User: The target is a LURP-one-related protein from Chryseobacterium, possibly a single domain of it, and the binder is a 77-residue minibinder.

Target sequence: MEYKIVFSKNSTDIVDSSGSIIFKTVCKTYFFKRKYFVYDSTDNLLLVFQKTDFLLIFLKTKILLNNLDHSFEYKKSGLSYFLIMNDITITFRGMLVGYLRTQFIADNKIIGYINEEYEFPNNKMNITFINEDRLNQYCLILFIIATVNYWDSH

Starting binder sequence: MTAKEQAMEIIERLLAQGKTDIQIAVAVVEFAHDLPQDDPDLQDIDDMLEAAYKEGLEEMTAEEFVQFARDYFAAHQ

Structure prediction before any mutation:
């Protein structure tokens, strides 16, 4: 399964292979807080999370609403991003510069890939999964949470 | 104890420990971050922090920030 990533200012959207937007992100900005609203293809609200940036000193993310079928905790440690569910943890490692090439790992197994393909004037980014799996949507959710403020104009 | 009263307790305690206004403000941000989204005091705490920032939090002493917070919450009871 292949998904195309569409970045915009304060938004990470996911498009499936048919061209349908399966996750759409909307941001509402308040002084040092940003609230992000994630919708499915039929405009049902799936997730609300908040990112706080107070003077670049307090940098935290909080899940405010979760209408997905499983609860989870989001965590960032160094360059690694974690989505922790009951008995399984999904992770990927971000990159500081250059191409974003990394893997979704669940319980020490690679389950998907994040790929950036060079293309002028803007690189294409996609996510591919090895198998159809319920965890795939949670990998995409983790990616959205991790990247909504990744406003590379490329 | 209300979230505003708890925030003031944090502020007073950190002042007594010799913390700067920035350190105290960050502690209040962290406290507010952990509050439930529907806490009735959350908006007032966030608004106090915004007001302090606009008044020049960077230029306040710790004593000035603490008094600012007291006055703000008293006015928004």
């Amino acid at each position: 399964m292949e998904y195309k990533i569409v970045f915009s200012k304060n938004s990470t959207d996911i498009v499936d292979s048919s061209g349908s937007i399966i996750f759409k992100t909307v941001c509402k900005t308040y002084f040092f807080k940003r609230k992000y609203f994630v919708y499915d293809s039929t405009d049902n609200l799936l997730l609300v999370f908040q990112k706080t940036d107070f003077l670049l000193i307090f940098l935290k993310t909080k899940i405010l609403l979760n209408n997905l079928d499983h609860s989870f905790e989001y965590k960032k440690s160094g360059l690694s991003y974690f989505l922790i569910m009951n008995d399984i943890t999904i992770t990927f490692r971000g990159m500081l510069v250059g191409y974003l090439r990394t893997q979704f790992i669940a319980d020490n197994k690679i389950i998907g890939y994040i790929n950036e393909e060079y293309e002028f004037p803007n690189n294409k980014m996609n996510i591919t999964f090895i198998n159809e799996d319920r965890l795939n949507q949670y990998c995409l959710i983790l990616f959205i949470i991790a990247t909504v403020n990744y406003w590379d104009s490329h | 104890m209300t979230a505003k009263e708890q925030a003031m307790e944090i502020i007073e305690r950190l002042l007594a420990q010799g913390k700067t206004d920035i350190q105290i403000a960050v502690a209040v941000v962290e406290f507010a971050h952990d509050l439930p989204q529907d806490d009735p005091d959350l908006q007032d705490i966030d608004d106090m922090l915004e007001a302090a920032y606009k008044e020049g939090l960077e230029e306040m002493t710790a004593e000035e920030f603490v008094q600012f917070a007291r006055d703000y919450f008293a006015a928004h009871q």

What is the site like?

Advisor: It spans strands and loops between target residues 28 and 62, where hydrophobic side chains mix with positively charged lysines. The structures and effects on binding all come from a prediction model, so treat them as plausible estimates and not as measurements. The starting binder is the current lead, although the model cannot place it reliably on the target.

User: What does Lys54Tyr do in the binder's third helix?

Advisor: The score is essentially unchanged, so the current lead stays. A flexible positive side chain becomes an aromatic one, but the binder's position is uncertain with either, and no contacts can be assigned.

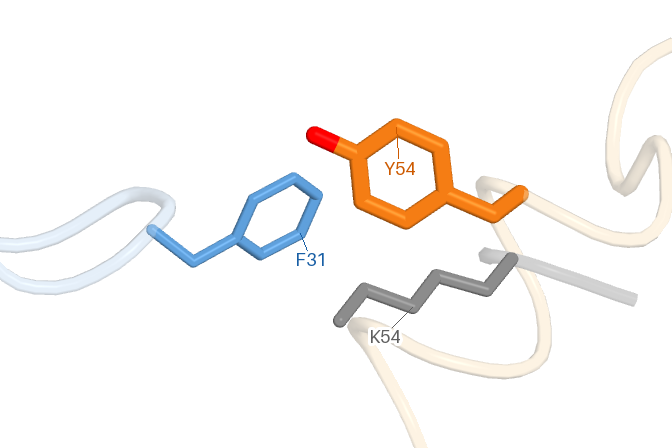
Binder edit Lys54Tyr near target Phe31, with the old side chain gray, the new one orange and target residues blue. Throughout, dashed lines are the polar contacts of just the one model drawn; the text follows the consensus of the predictions, so the two can differ.

User: And Gln43Glu, in the same helix?

Advisor: It ties with the current lead and is not kept. The edit adds a negative charge with little change in shape, but Glu43 finds no consistent partner on the target.

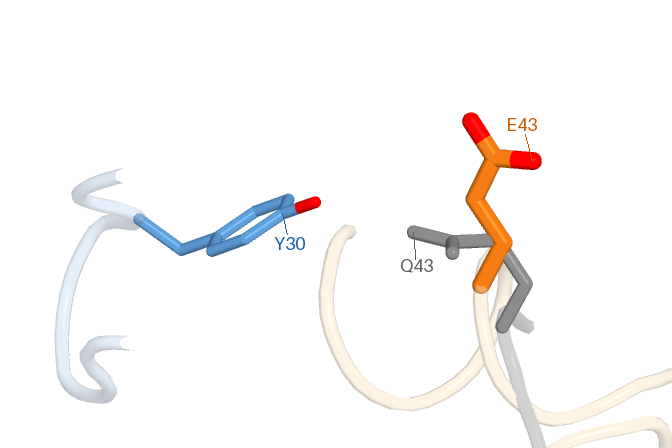
Binder edit Gln43Glu, shown with target Tyr30.

User: How does Glu50Trp fare, also in the third helix?

Advisor: It is inferior by the score and is dropped. A large ring system replaces an acidic group. Neither version has a dependable placement, so contacts cannot show whether the added bulk or the lost charge matters.

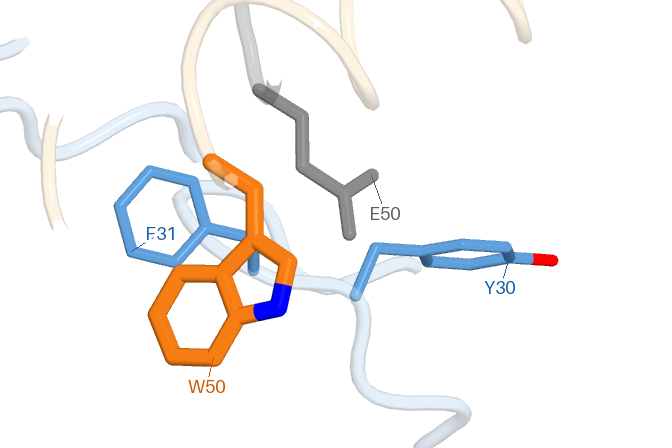
Binder edit Glu50Trp, shown with target Tyr30 and Phe31.

User: What about Gln43Phe?

Advisor: By the score, this is inferior to the current lead. Trading a polar amide for a hydrophobic ring leaves the binding mode unresolved, and no contact accounts for the decline.

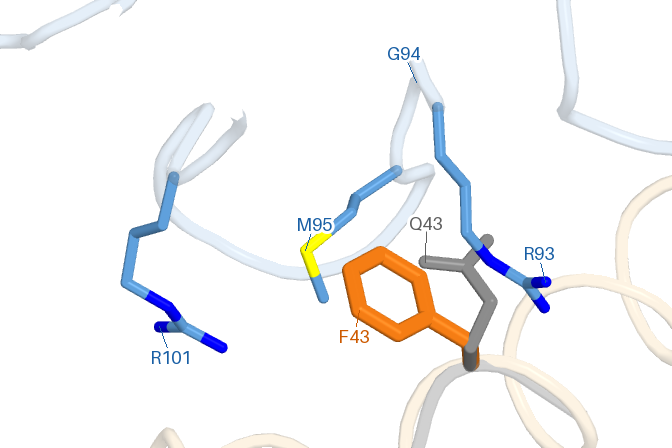
Binder edit Gln43Phe with target Arg93, Gly94, Met95 and Arg101, the old binder overlaid on the new pose.

User: What happens with Glu50Gln?

Advisor: The result is inferior by the score. Glutamine keeps roughly the shape of glutamate without its charge, which suggests that the charge is useful here. With the placement still uncertain, that is only an inference.

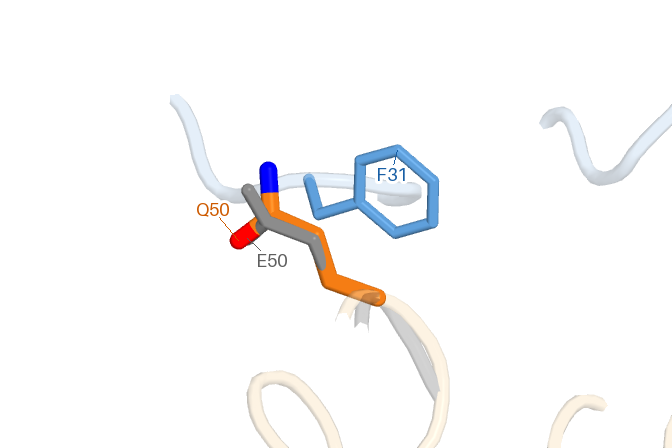
Binder edit Glu50Gln with target Phe31, the old binder overlaid on the new pose.

User: And Gln43Arg?

Advisor: It scores about level with the current lead, which stays. The long, positive side chain does not settle the binder on the target. Neither charge makes a clear difference at position 43.

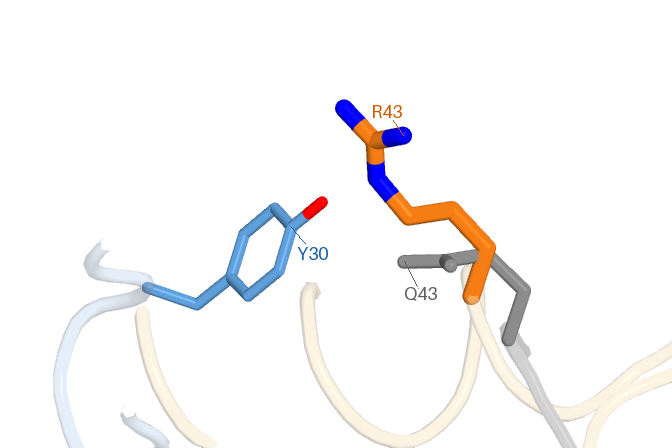
Binder edit Gln43Arg, shown with target Tyr30.

User: How does Ala25Leu do, in the binder's second helix?

Advisor: The score marks it as inferior, and alanine stays. Leucine may be too bulky for this spot, but neither design yields trustworthy contacts to test that idea.

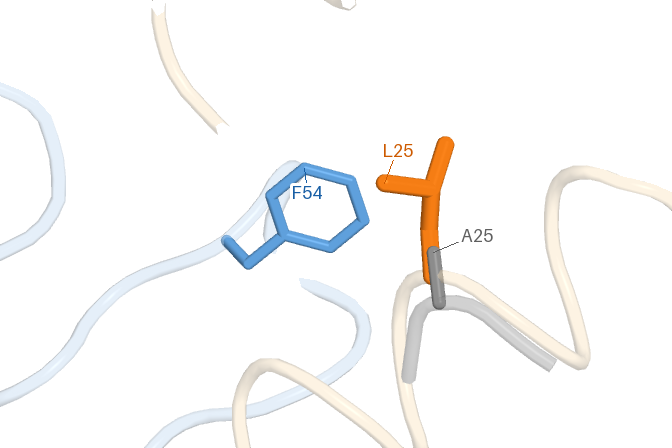
Binder edit Ala25Leu, shown with target Phe54.

User: What about His33Gln, further along that helix?

Advisor: The score barely moves, and the edit is set aside. Glutamine keeps hydrogen-bonding ability while giving up the ring, and the model remains unsure where the binder sits.

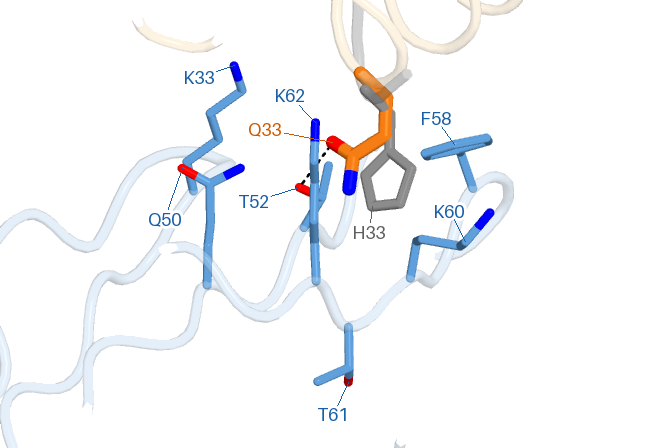
Binder edit His33Gln, shown with target residues including Gln50, Thr52, Phe58 and Lys62.

User: What does Gln37Glu do, in the loop between the second and third helices?

Advisor: It is far superior by the score and becomes the current lead. With Gln37 the binder has no reliable placement. Now it has one, in which Glu37 forms a salt bridge with target Lys35 and rests against target Leu64. The two side chains are almost the same shape, so the negative charge is the likely cause. The same swap at position 43 finds no steady partner, which suggests that the location of the charge matters.

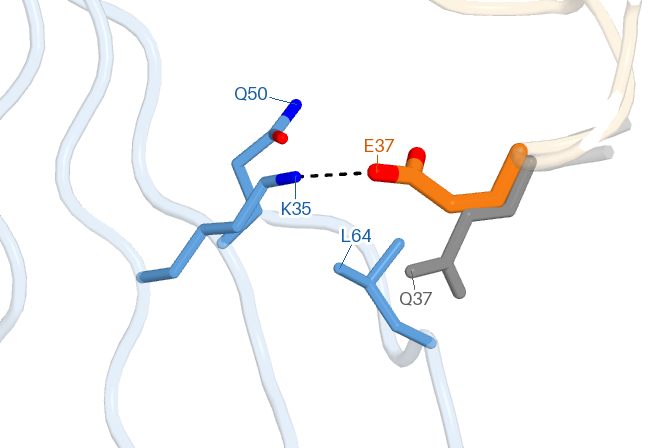
Binder edit Gln37Glu, shown with target Lys35, Gln50 and Leu64.

User: And His33Phe, with Glu37 in place?

Advisor: This design is superior by the score and takes over as the current lead. His33 lies against target Phe58, Lys60 and Lys62, with a backbone hydrogen bond to Lys62. Phe33 keeps those three neighbors and adds target Phe32, Lys33, Gln50, Lys51, Thr52 and Thr61, while the backbone hydrogen bond moves to Gln50. A nonpolar ring plausibly suits this pocket of aromatic rings and lysine hydrocarbon chains.

Elsewhere, binder Ile22 meets target Leu55, and binder Val29 and Ala32 meet target Phe32. Binder Leu35 loses its backbone hydrogen bond to target Lys62, and binder Asp46 loses its salt bridge with target Lys33. The wider packing seems to outweigh those losses.

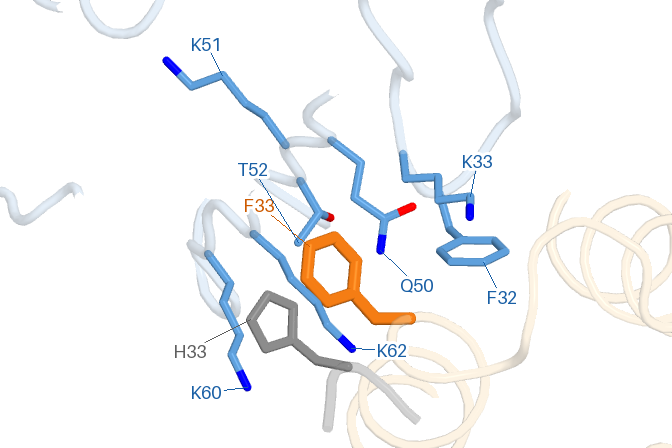
Binder edit His33Phe, shown with target Phe32, Lys33, Gln50, Lys51, Thr52, Lys60 and Lys62.

User: How does Phe33Ile compare?

Advisor: It is far inferior by the score, so Phe33 stays. The ring's broad set of contacts gives way to an uncertain placement of the whole binder. Isoleucine is hydrophobic too, but its shorter, branched shape probably cannot fill the same space.

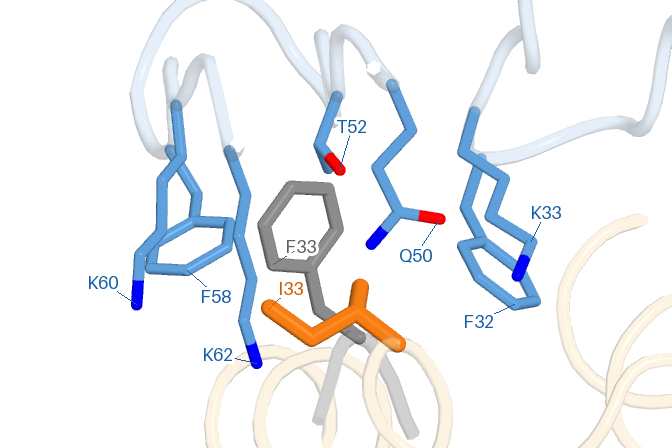
Binder edit Phe33Ile, shown with target residues including Phe32, Gln50, Phe58 and Lys60.

User: What about Ala25Thr?

Advisor: The score is about even, and the current lead is unchanged. Both side chains touch target Phe54. Binder Glu37 gains a hydrogen bond to target Tyr30 and a salt bridge with target Lys33, with no clear net benefit. Position 25 seems to tolerate a modest increase in size.

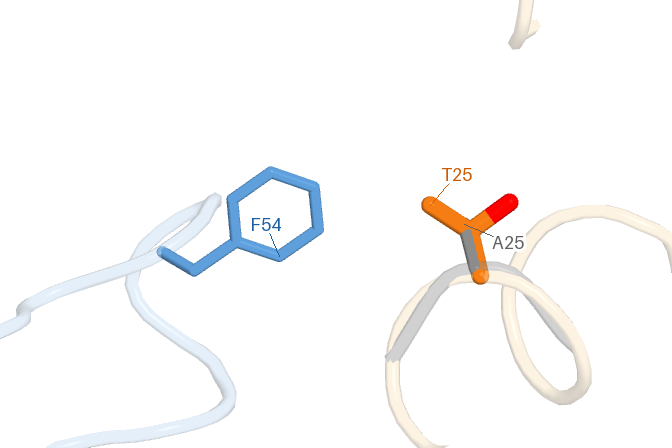
Binder edit Ala25Thr, shown with target Phe54.

User: And Glu50Met?

Advisor: Methionine is inferior by the score and is not carried forward. Like glutamate, it leans on target Phe31. Binder Glu37 gains a hydrogen bond to target Tyr30, but binder Phe33 loses touch with target Phe32 and Thr61. This is another uncharged replacement at position 50, so the charge may help beside a lysine-rich site, though Glu50 shows no salt bridge.

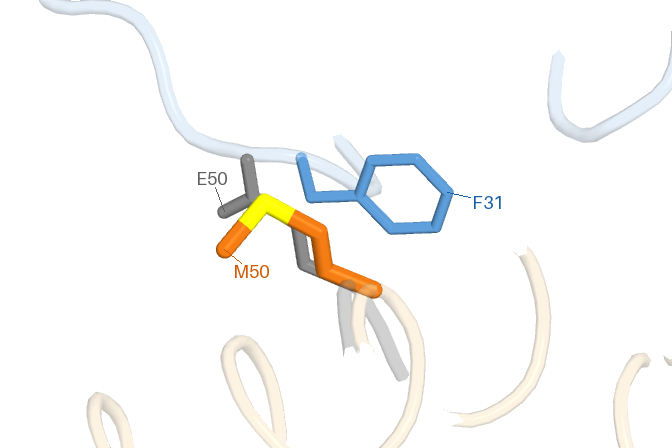
Binder edit Glu50Met, shown with target Phe31.

User: What does Ala32Ile do, in the second helix?

Advisor: It comes out far inferior by the score and is discarded. Ala32 sits against target Phe32, whereas with isoleucine the model can no longer place the binder reliably. A methyl group may be all that fits there, and branching near the backbone also suits a helix less well.

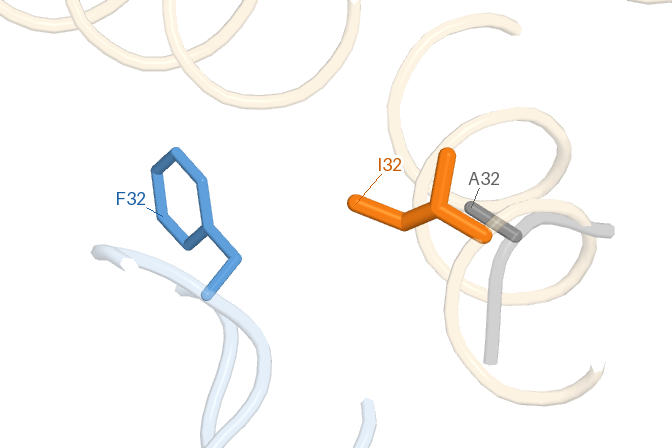
Binder edit Ala32Ile, shown with target Phe32.

User: How about Leu42Gln, in the third helix?

Advisor: It is on a par with the current lead, so leucine stays. Leu42 nestles against target Tyr30 and Phe32, while Gln42 only grazes target Lys33. Binder Ile22 loses target Leu55, and binder Ala32 and Phe33 lose target Phe32. In exchange, binder Phe33 gains a backbone hydrogen bond to target Lys62, and binder Asp46 regains its salt bridge with target Lys33. The polar gains may offset the lost packing.

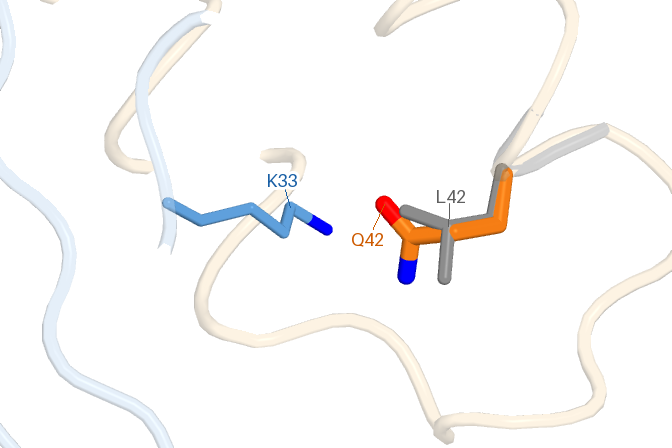
Binder edit Leu42Gln with target Lys33, the old binder overlaid on the new pose.

User: What happens with Val29Ala, in the second helix?

Advisor: Alanine is superior by the score, and this design becomes the current lead. Val29 touches target Phe32, Phe54 and Phe58, and Ala29 keeps the first two. Binder Leu49 now reaches target Phe54, while binder Phe33 loses target Thr61. The smaller side chain may let the helices settle more comfortably around the target's rings, and alanine also favors a helix more than valine does.

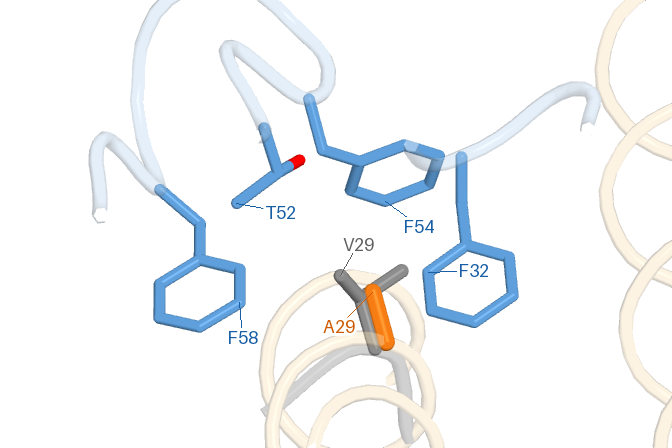
Binder edit Val29Ala, shown with target Phe32, Thr52, Phe54 and Phe58.

User: And Phe33Leu on this design?

Advisor: The score finds it far inferior, and the current lead holds. Phe33 spans target Phe32, Phe58, Gln50, Thr52 and several lysines, but with leucine no dependable arrangement remains. Leucine is hydrophobic and comfortable in helices, which points to the ring's size and flat shape as what is missing.

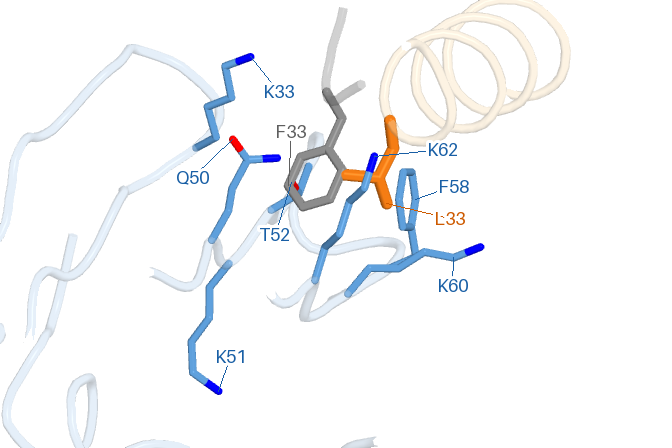
Binder edit Phe33Leu, shown with target Lys33, Gln50, Lys51, Thr52, Phe58, Lys60 and Lys62.

User: What about Phe33Ile, now alongside Ala29?

Advisor: It is again far inferior by the score and is dropped. Phe33's packing and its backbone hydrogen bond to target Gln50 give way to an unresolved complex. The extra room at position 29 does not make isoleucine a workable substitute.

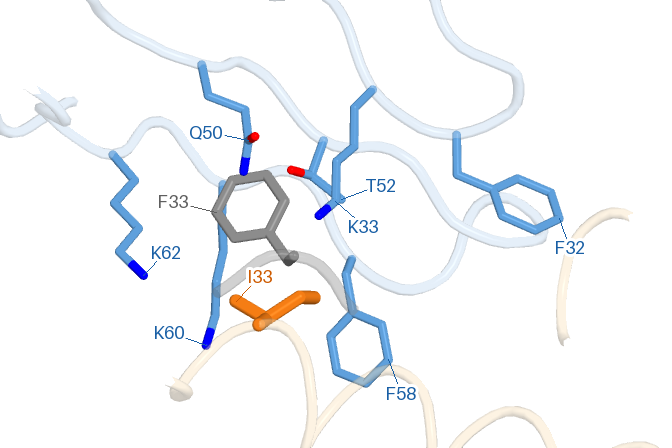
Binder edit Phe33Ile, shown with target residues including Phe32, Thr52, Phe58 and Lys62.

User: How does Glu50Tyr fare?

Advisor: By the score it is far inferior, so Glu50 stays. Glutamate rests against target Phe31, and with tyrosine the binder's placement becomes uncertain. Tryptophan, glutamine, methionine and tyrosine all remove the negative charge and all fare worse, so charge is a plausible common cause, though the contacts do not establish it.

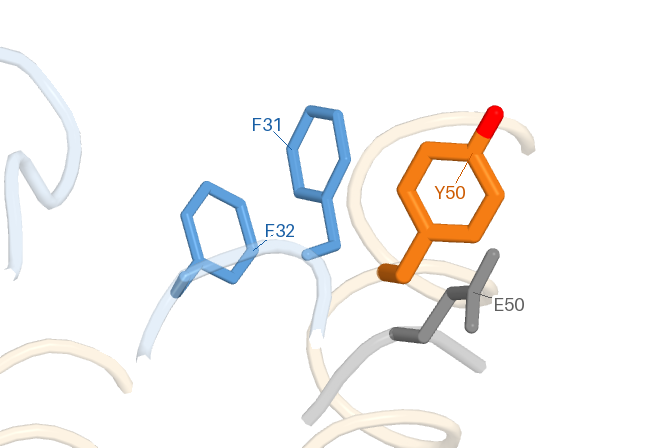
Binder edit Glu50Tyr, shown with target Phe31 and Phe32.

User: Which design is the best overall?

Advisor: It is the one carrying Gln37Glu, His33Phe and Val29Ala. It is far superior to the start by the score, and its interface is predicted with confidence.

Final binder sequence: MTAKEQAMEIIERLLAQGKTDIQIAVAVAEFAFDLPEDDPDLQDIDDMLEAAYKEGLEEMTAEEFVQFARDYFAAHQ

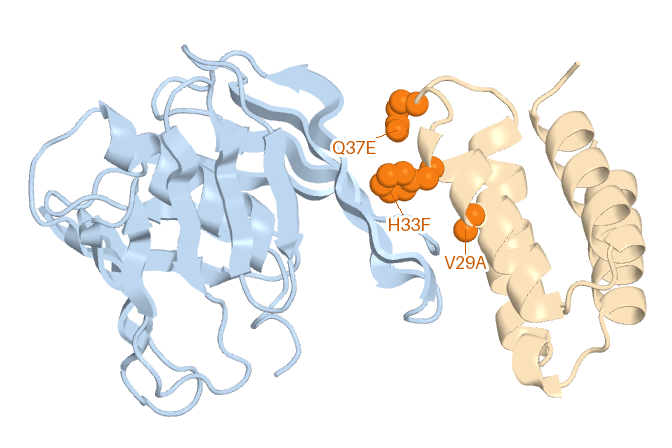
The whole final complex, with the target pale blue, the binder pale orange and the side chains that differ from the start as orange spheres.

User: What does this target want from a binder?

Advisor: The predictions favor an acidic residue at binder position 37 and a phenylalanine at 33. In the final model, Glu37 forms salt bridges with target Lys28 and Lys35 and a hydrogen bond with target Tyr30. Phe33 fills the pocket around target Phe32, Gln50, Thr52, Phe58 and the neighboring lysines. They also favor small side chains facing target Phe32 and Phe54: alanine at binder positions 29 and 32, and alanine or threonine at 25.

Other modelled contacts surround these, though no round tests them directly. Binder Ile22, Val26, Leu49 and Tyr53 together cover target Phe31, Phe32, Phe54, Leu55 and Ile57, and binder Glu30 lies against target Phe58. Binder Asp34 pairs with target Lys62, while binder Asp46 hydrogen-bonds to the backbone of target Phe31 and Phe32. Position 42 is more forgiving, accepting leucine or glutamine.

The predictions argue against leucine or isoleucine at binder position 33, isoleucine at 32 and uncharged replacements for Glu50. More tentatively, from rounds with uncertain placements, they disfavor leucine at 25 and phenylalanine at 43. Although the site is rich in aromatic residues, added hydrophobic bulk is predicted to help binding only where there is room for it.